# Nanobody design against a TrmB N-terminal domain protein

The target is the transcription regulator TrmB N-terminal domain-containing protein from Natrialbaceae.

Target sequence: MASQSPQGIDVSIPAGLDSAQAKLVYLYVAASGTATPERLCDDLSVKKGTVLSITSTLRDRGHLERTDSGFRLA

Starting nanobody binder, numbered sequentially rather than by an antibody scheme: QVQLVESGGGLVQAEGSLRLSCLVSGDVSLVVFMGWYRQAPGKQREFVARIFIGGTTNYADSVRGRFTISKDNSKKTLYLQMGSLQPEDTAVYYCRLVAERDYWGQGTQVTVSS

Predicted complex (target, then binder):
């Protein structure tokens, strides 16, 4: 009887993320495996400019990497 | 302390309908999505449906068009309306809330008889 966690994603937010929206973006990518800016905007109800700024910051800090299909955890 | 409590499961005949509910007790911040998963005997737990904090939804192909996920934020409740039920929908259905922690309910049994 599986009580479940091996198939789910446990998510640890990196230290130093300082906004709720940055944390949400990180958690989204961790849980979904990949994300596009458009999906982040729609699924999290976050404005495009904020998504672009957050993803740029997360990439600069080594937390996300760009892929052909969007972003994934680095 | 966050807890998820499912209800609404039971026995139903094929082509019938059920509505599952999942009450969230406690306060949780940074919710990314809530969803429903199911596990039939001898099988791995599988994704059924999810609704993101922004309101968008995803469904497994096997339930698209038959199941509808929704939420009522004022009641802190997630719903799964299941229509056109078939015996292969028989499973324990679990509510999941993905936030800073990953929360699961204890599950509710749905049995679809032919």
């Amino acid at each position: 009887m599986a009580s479940q966690s091996p198939q789910g994603i446990d998510v640890s937010i990196p230290a130093g993320l300082d906004s709720a929206q940055a944390k949400l973006v990180y958690l989204y990518v961790a849980a979904s495996g990949t994300a596009t800016p458009e999906r982040l905007c729609d699924d999290l109800s976050v404005k495009k400019g904020t998504v672009l700024s957050i993803t740029s910051t997360l990439r600069d800090r080594g937390h996300l990497e760009r892929t052909d299909s969007g972003f994934r955890l680095a | 302390q966050v807890q998820l409590v499912e209800s609404g499961g039971g026995l139903v005949q094929a082509e019938g309908s059920l509505r599952l509910s999942c009450l969230v007790s406690g306060d949780v911040s940074l919710v990314v999505f809530m969803g429903w998963y199911r596990q039939a005997p001898g099988k791995q737990r599988e994704f059924v449906a999810r609704i993101f904090i922004g309101g968008t939804t995803n469904y497994a192909d096997s339930v698209r068009g038959r199941f509808t996920i929704s939420k009522d934020n004022s009641k802190k409740t997630l719903y799964l309306q299941m229509g056109s039920l078939q015996p292969e929908d028989t499973a324990v259905y679990y509510c999941r809330l993905v936030a800073e922690r990953d929360y699961w309910g204890q599950g509710t049994q749905v049995t679809v008889s032919s």

All structures and outcomes here are predictions from a model, and none has been checked by experiment.

## 1. Position 58

Q: With the starting design as the baseline, how does the swap N58->L in the binder's CDR2 affect predicted binding?

A: Predicted binding is much weaker, and the baseline stands. N58 only grazes target R39, and with leucine there the calculation finds no reliable binding arrangement. Leucine's nonpolar side chain is probably a poor neighbor for a charged arginine, though the faint original contact hardly explains so large a drop.

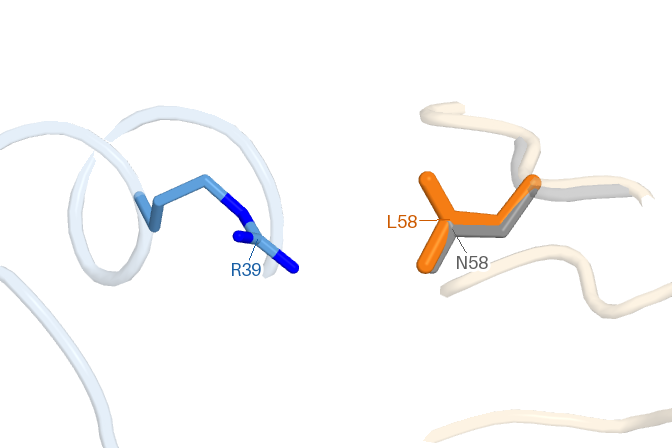
N58->L is overlaid on the baseline pose near target R39, with the old side chain in gray, the new one in orange and target residues in blue. Here and below, any dashes link polar atoms that lie close in one sampled model; the text follows the consensus of the predictions, so the two can differ.

## 2. Position 52

Q: What does F52->K do in the binder's CDR2?

A: This swap is strongly disfavored by the calculation and is dropped. F52 rests against target Y28 and D43, whereas the lysine candidate cannot be placed with confidence. Lysine could in principle pair with aspartate, but its flexible chain seems a poor substitute for a flat ring.

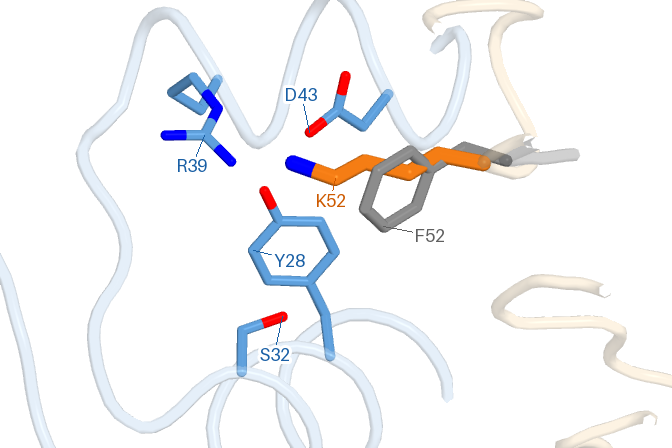
F52->K is overlaid on the baseline pose, with target Y28, S32, R39 and D43.

## 3. Positions 99 and 102

Q: How does the binder fare with A99->V + D102->T in CDR3?

A: The pair is predicted to diminish binding sharply, so neither swap is kept. V99 brushes target L27 just as alanine does. The light contact at binder position 102 moves from target G8 and I9 to Q7 and G8, and binder L30 loses its packing against target A20. Both new residues branch close to the backbone and may constrain the loop, but neither can be blamed individually.

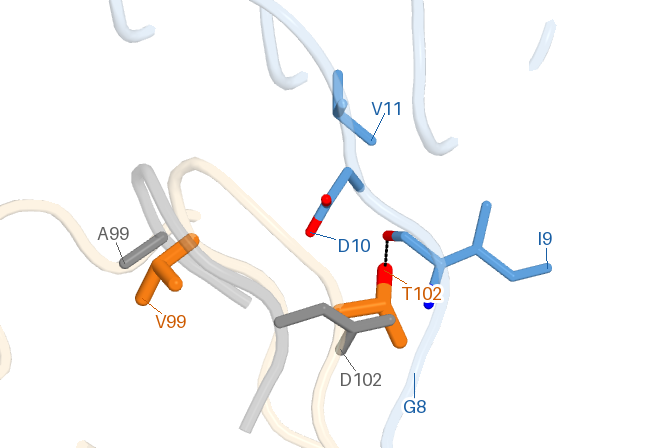
D102->T and A99->V appear with target G8, I9, D10 and V11.

## 4. Positions 58 and 99

Q: What follows from N58->D + A99->G, in CDR2 and CDR3 respectively?

A: Predicted binding is stronger, and this candidate becomes the baseline, carrying both swaps forward. Where N58 only grazes target R39, D58 forms a salt bridge with it. G99 keeps alanine's faint contact with target L27. Elsewhere, binder R50 now lies near the like-charged target R39, and binder L30 no longer rests against target A20.

Aspartate is about the size of asparagine but complements arginine's charge, making the salt bridge a plausible source of the gain. Glycine may also help by freeing the loop, and the two effects are not separated.

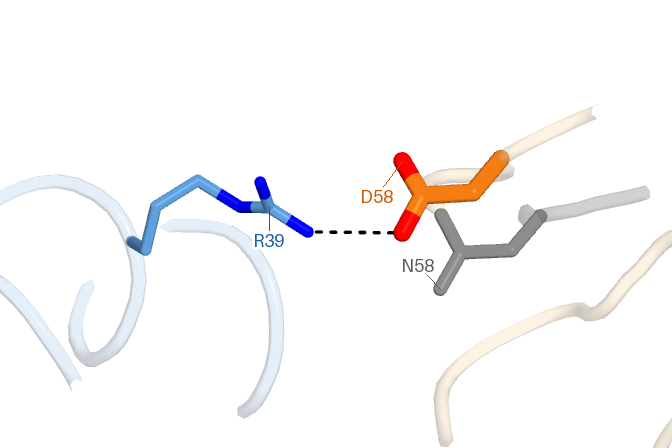
N58->D is shown with target R39.

## 5. Positions 52 and 98

Q: How does F52->M + V98->A, spanning CDR2 and CDR3, compare with the baseline?

A: The calculation disfavors it by a wide margin, and the baseline stays. M52 still lies against target Y28 and D43. V98 skims target A31, while A98 sits against target I9, a contact that binder D102 loses. These contacts do not explain the drop well. Losing the ring at 52, losing bulk at 98, or both could be responsible.

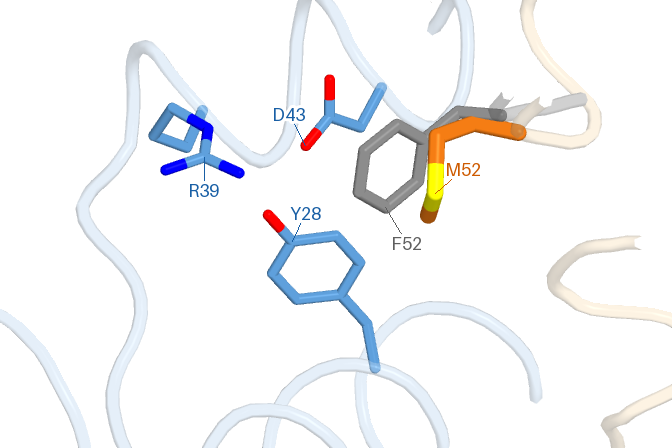
F52->M is shown with target Y28, R39 and D43.

## 6. Positions 31 and 54

Q: What is the effect of V31->L + G54->L, in CDR1 and CDR2?

A: Predicted binding is far weaker, and both swaps are discarded. In the baseline, V31 lightly touches target L24, and G54 makes a backbone-to-backbone hydrogen bond with target D43. The candidate yields no trustworthy complex. Glycine allows close backbone approach and unusual turns, so leucine may disrupt that bond, although the swap at 31 could contribute too.

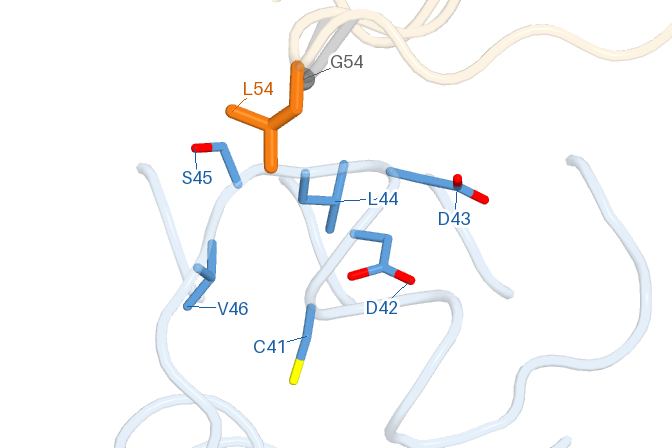
G54->L is overlaid on the baseline pose, with target C41, D42, D43, L44, S45 and V46.

## 7. Position 52

Q: What happens with F52->H in CDR2?

A: Predicted binding is essentially unchanged, so the baseline retains F52. Histidine keeps the packing against target D43 but not against target Y28. Binder D102 gains contact with target G8, and binder R50 is no longer close to target R39. Histidine is flat and aromatic like phenylalanine, which suggests that ring shape matters here, though the changes elsewhere may also offset a loss.

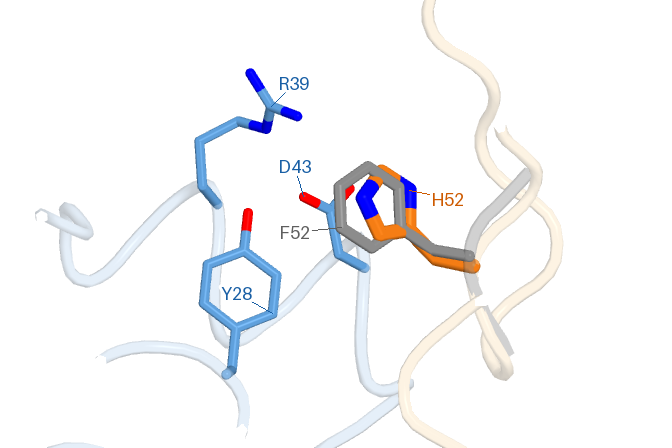
F52->H appears with target Y28, R39 and D43.

## 8. Position 101

Q: How does the calculation treat R101->N in CDR3?

A: It strongly disfavors the swap, which is not adopted. R101 leans against target P6, but the shorter asparagine finds no consistent partner. Binder T56 also loses its packing against target D42, and binder E100 against target I13. The like-charge approach of binder R50 to target R39 disappears without rescuing the candidate. Arginine's reach or charge may help hold the wider interface in position.

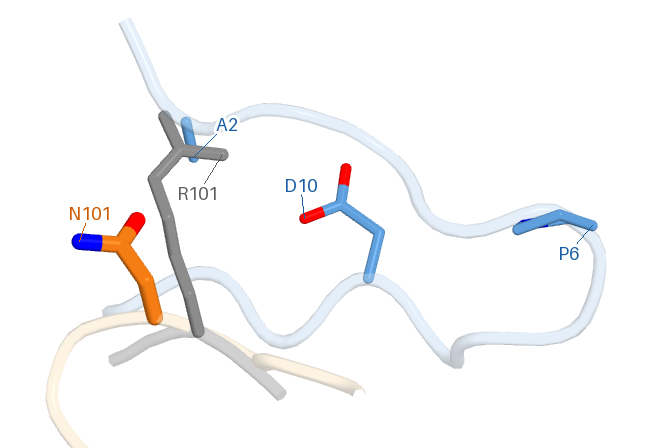
R101->N is shown with target A2, P6 and D10.

## 9. Positions 50 and 56

Q: What does R50->S + T56->P do in CDR2?

A: Together they are predicted to diminish binding greatly, and the baseline holds. Serine removes the positive charge that R50 places near target R39. Proline replaces T56, which rests against target D42 and hydrogen bonds to target D43. No dependable complex emerges. Proline cannot donate a hydrogen bond and restricts the backbone, making it a likely culprit, but R50 may have a useful role of its own.

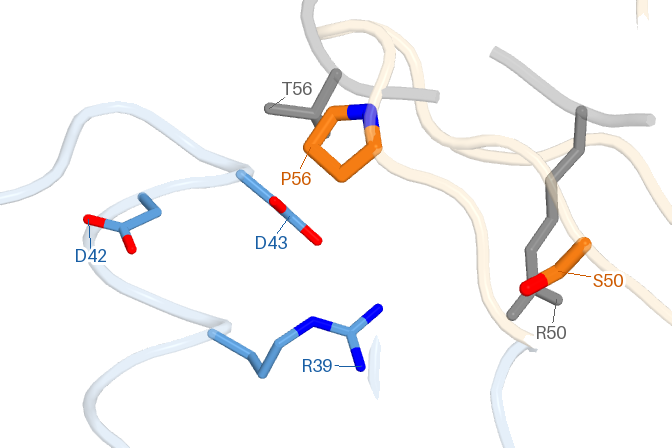
T56->P and R50->S appear with target R39, D42 and D43.

## 10. Position 52

Q: What is the outcome of F52->P in CDR2?

A: Predicted binding is much weaker, so F52 stays. Phenylalanine lies against target Y28 and D43, while the proline candidate has no well-defined placement. Proline's ring is small, puckered and tied to the backbone, so it probably cannot offer the same surface and may distort the loop. Of the replacements seen here, only aromatic histidine holds level.

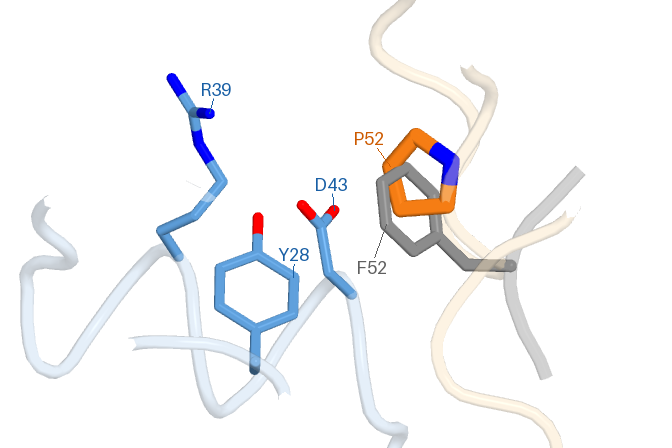
F52->P is shown with target Y28, R39 and D43.

## 11. Position 101

Q: How does R101->I in CDR3 compare with the baseline?

A: The swap is heavily disfavored by the calculation and is set aside. Isoleucine loses arginine's contact with target P6 and gains no lasting replacement. Binder T56 loses its packing against target D42, binder D102 loses target I9, and binder R50 again ends up away from target R39. Since polar asparagine and nonpolar isoleucine both fall short, this position seems to need length, positive charge or both.

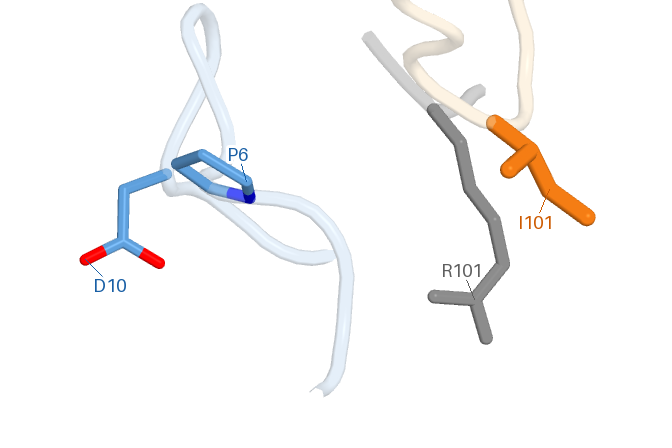
R101->I is shown with target P6 and D10.

## 12. Position 33

Q: What does F33->I do in CDR1?

A: It is predicted to diminish binding substantially, and the baseline remains. F33 only skims target A31, and isoleucine skims target A31 and S32. Such slight contacts do not account for the result. The aromatic ring may support the binder's own loops.

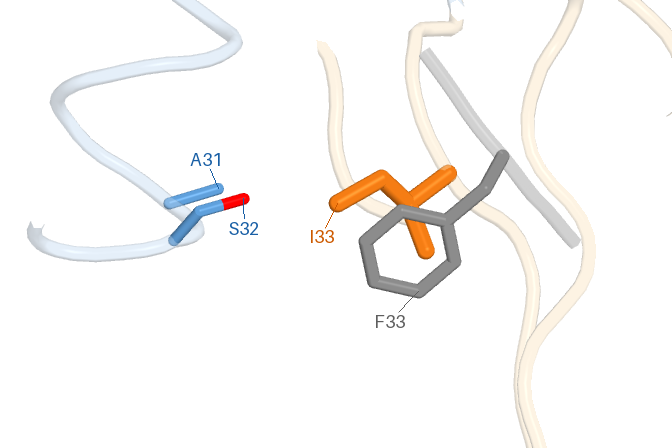
F33->I appears with target A31 and S32.

## 13. Position 30

Q: How does the binder respond to L30->E in CDR1?

A: Predicted binding becomes far weaker, and the swap is dropped. L30 nestles against K23, L24 and L27 on a target helix. Glutamate keeps only the contact with K23, and the binder settles in a different position. A nearby lysine might seem to invite a negative charge, but the neighboring leucines make this patch largely hydrophobic, and covering them appears to matter more.

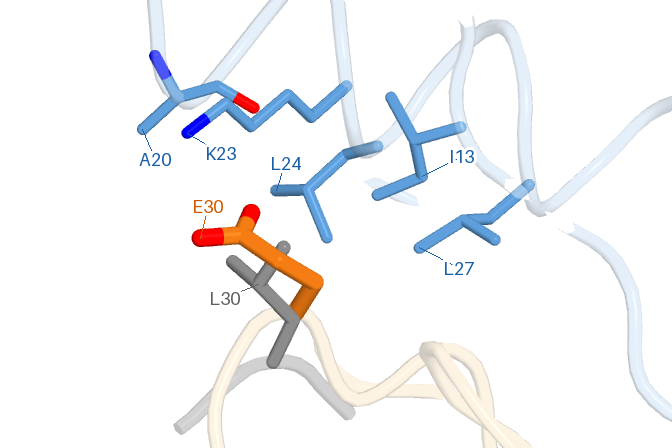
L30->E is shown with target I13, A20, K23, L24 and L27.

## 14. Positions 30 and 50

Q: What comes of L30->A + R50->Y, in CDR1 and CDR2?

A: The calculation strongly disfavors the pair, leaving the baseline in place. Alanine trims the side chain that covers target K23, L24 and L27, while tyrosine removes the like charge near target R39. The candidate cannot be positioned reliably. Lost hydrophobic coverage would fit the glutamate result at position 30, but a bulky ring at 50 could also be costly.

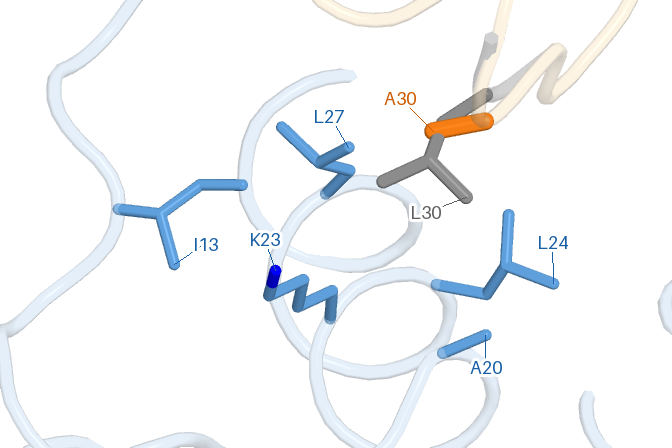
L30->A is overlaid on the baseline pose, with target I13, A20, K23, L24 and L27.

## 15. Position 98

Q: What is the effect of V98->L in CDR3?

A: This swap is predicted to boost binding, and the candidate becomes the baseline. Valine grazes target A31, while the longer leucine lightly touches both target L27 and A31. Binder E100 also gains a salt bridge with target K23. The extra nonpolar reach may seat CDR3 better against the helix, so part of the benefit could be indirect.

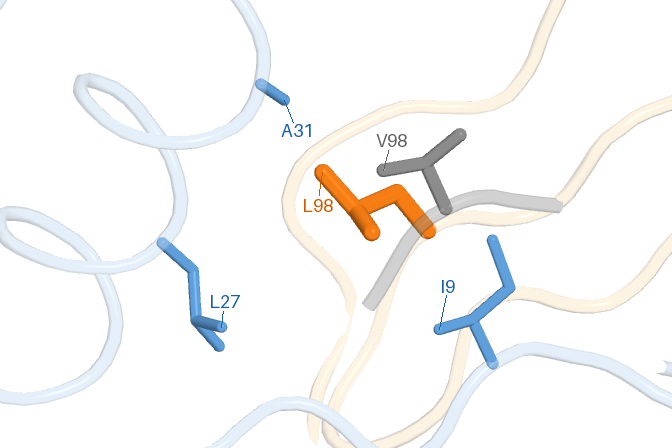
V98->L is shown with target I9, L27 and A31.

## 16. Position 98

Q: How does L98->F in CDR3 compare with the baseline?

A: The calculation favors it, and F98 is carried forward. Leucine's glancing contacts give way to close packing against target V11, L27 and A31, and the binder repositions. Binder E100 gains a backbone-to-backbone hydrogen bond with target V11. Binder R101 hydrogen bonds to the backbone of target G8 and rests against target D10, while binder D102 loses its packing against target I9. The larger ring probably fills the hydrophobic space between the target's helix and N-terminal loop, helping CDR3 align with that loop.

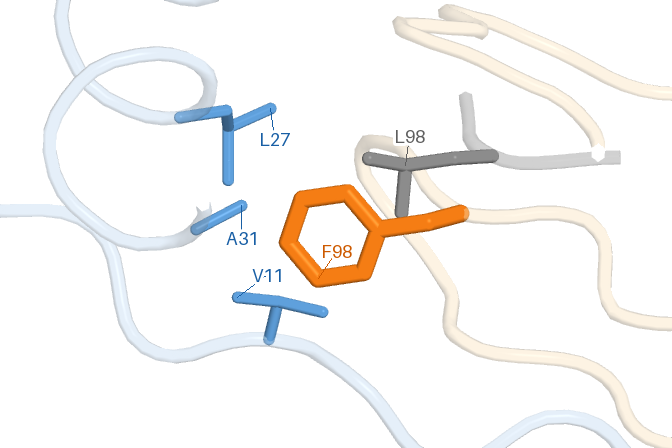
L98->F appears with target V11, L27 and A31.

## The resulting design

The best design is candidate 16, which differs from the start by N58->D + V98->F + A99->G. Its predicted binding is far stronger than the starting design's, and its interface is modelled with confidence.

Final sequence: QVQLVESGGGLVQAEGSLRLSCLVSGDVSLVVFMGWYRQAPGKQREFVARIFIGGTTDYADSVRGRFTISKDNSKKTLYLQMGSLQPEDTAVYYCRLFGERDYWGQGTQVTVSS

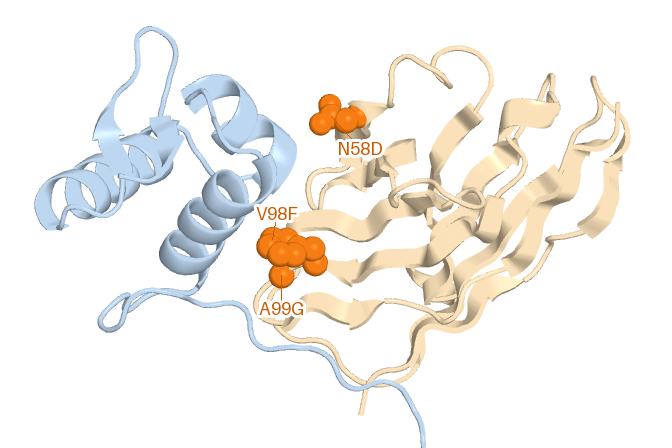
The whole final complex shows the target in pale blue, the binder in pale orange and the side chains that differ from the start as orange spheres.

## What this target wants from a binder

The predictions favor hydrophobic coverage of the target helix running through A20 to A31. Binder L30 covers target A20, K23 and L24, binder V32 meets target L27 and Y28, and binder I53 meets target L24 and L44. At binder position 98, phenylalanine is preferred to leucine, and leucine to valine.

Around target R39, D42 and D43, the favored design has an aromatic ring at binder position 52, a backbone hydrogen bond from G54, a hydrogen-bonding threonine at 56 and a negative charge at 58. The gain with D58 is seen only together with G99.

Along the target's N-terminal loop, binder E100 and D102 form backbone hydrogen bonds with target V11 and I9, while binder Q1 and Y103 meet target Q7. Long charged side chains complete the fit, with binder E100 forming a salt bridge to target K23 and binder R101 to target D10.

The calculations argue against glutamate at binder position 30, isoleucine at 33, lysine or proline at 52, leucine at 58, and asparagine or isoleucine at 101. Shrinking L30, enlarging G54, putting proline at 56 and replacing R50 also look risky, though each is seen only alongside another swap.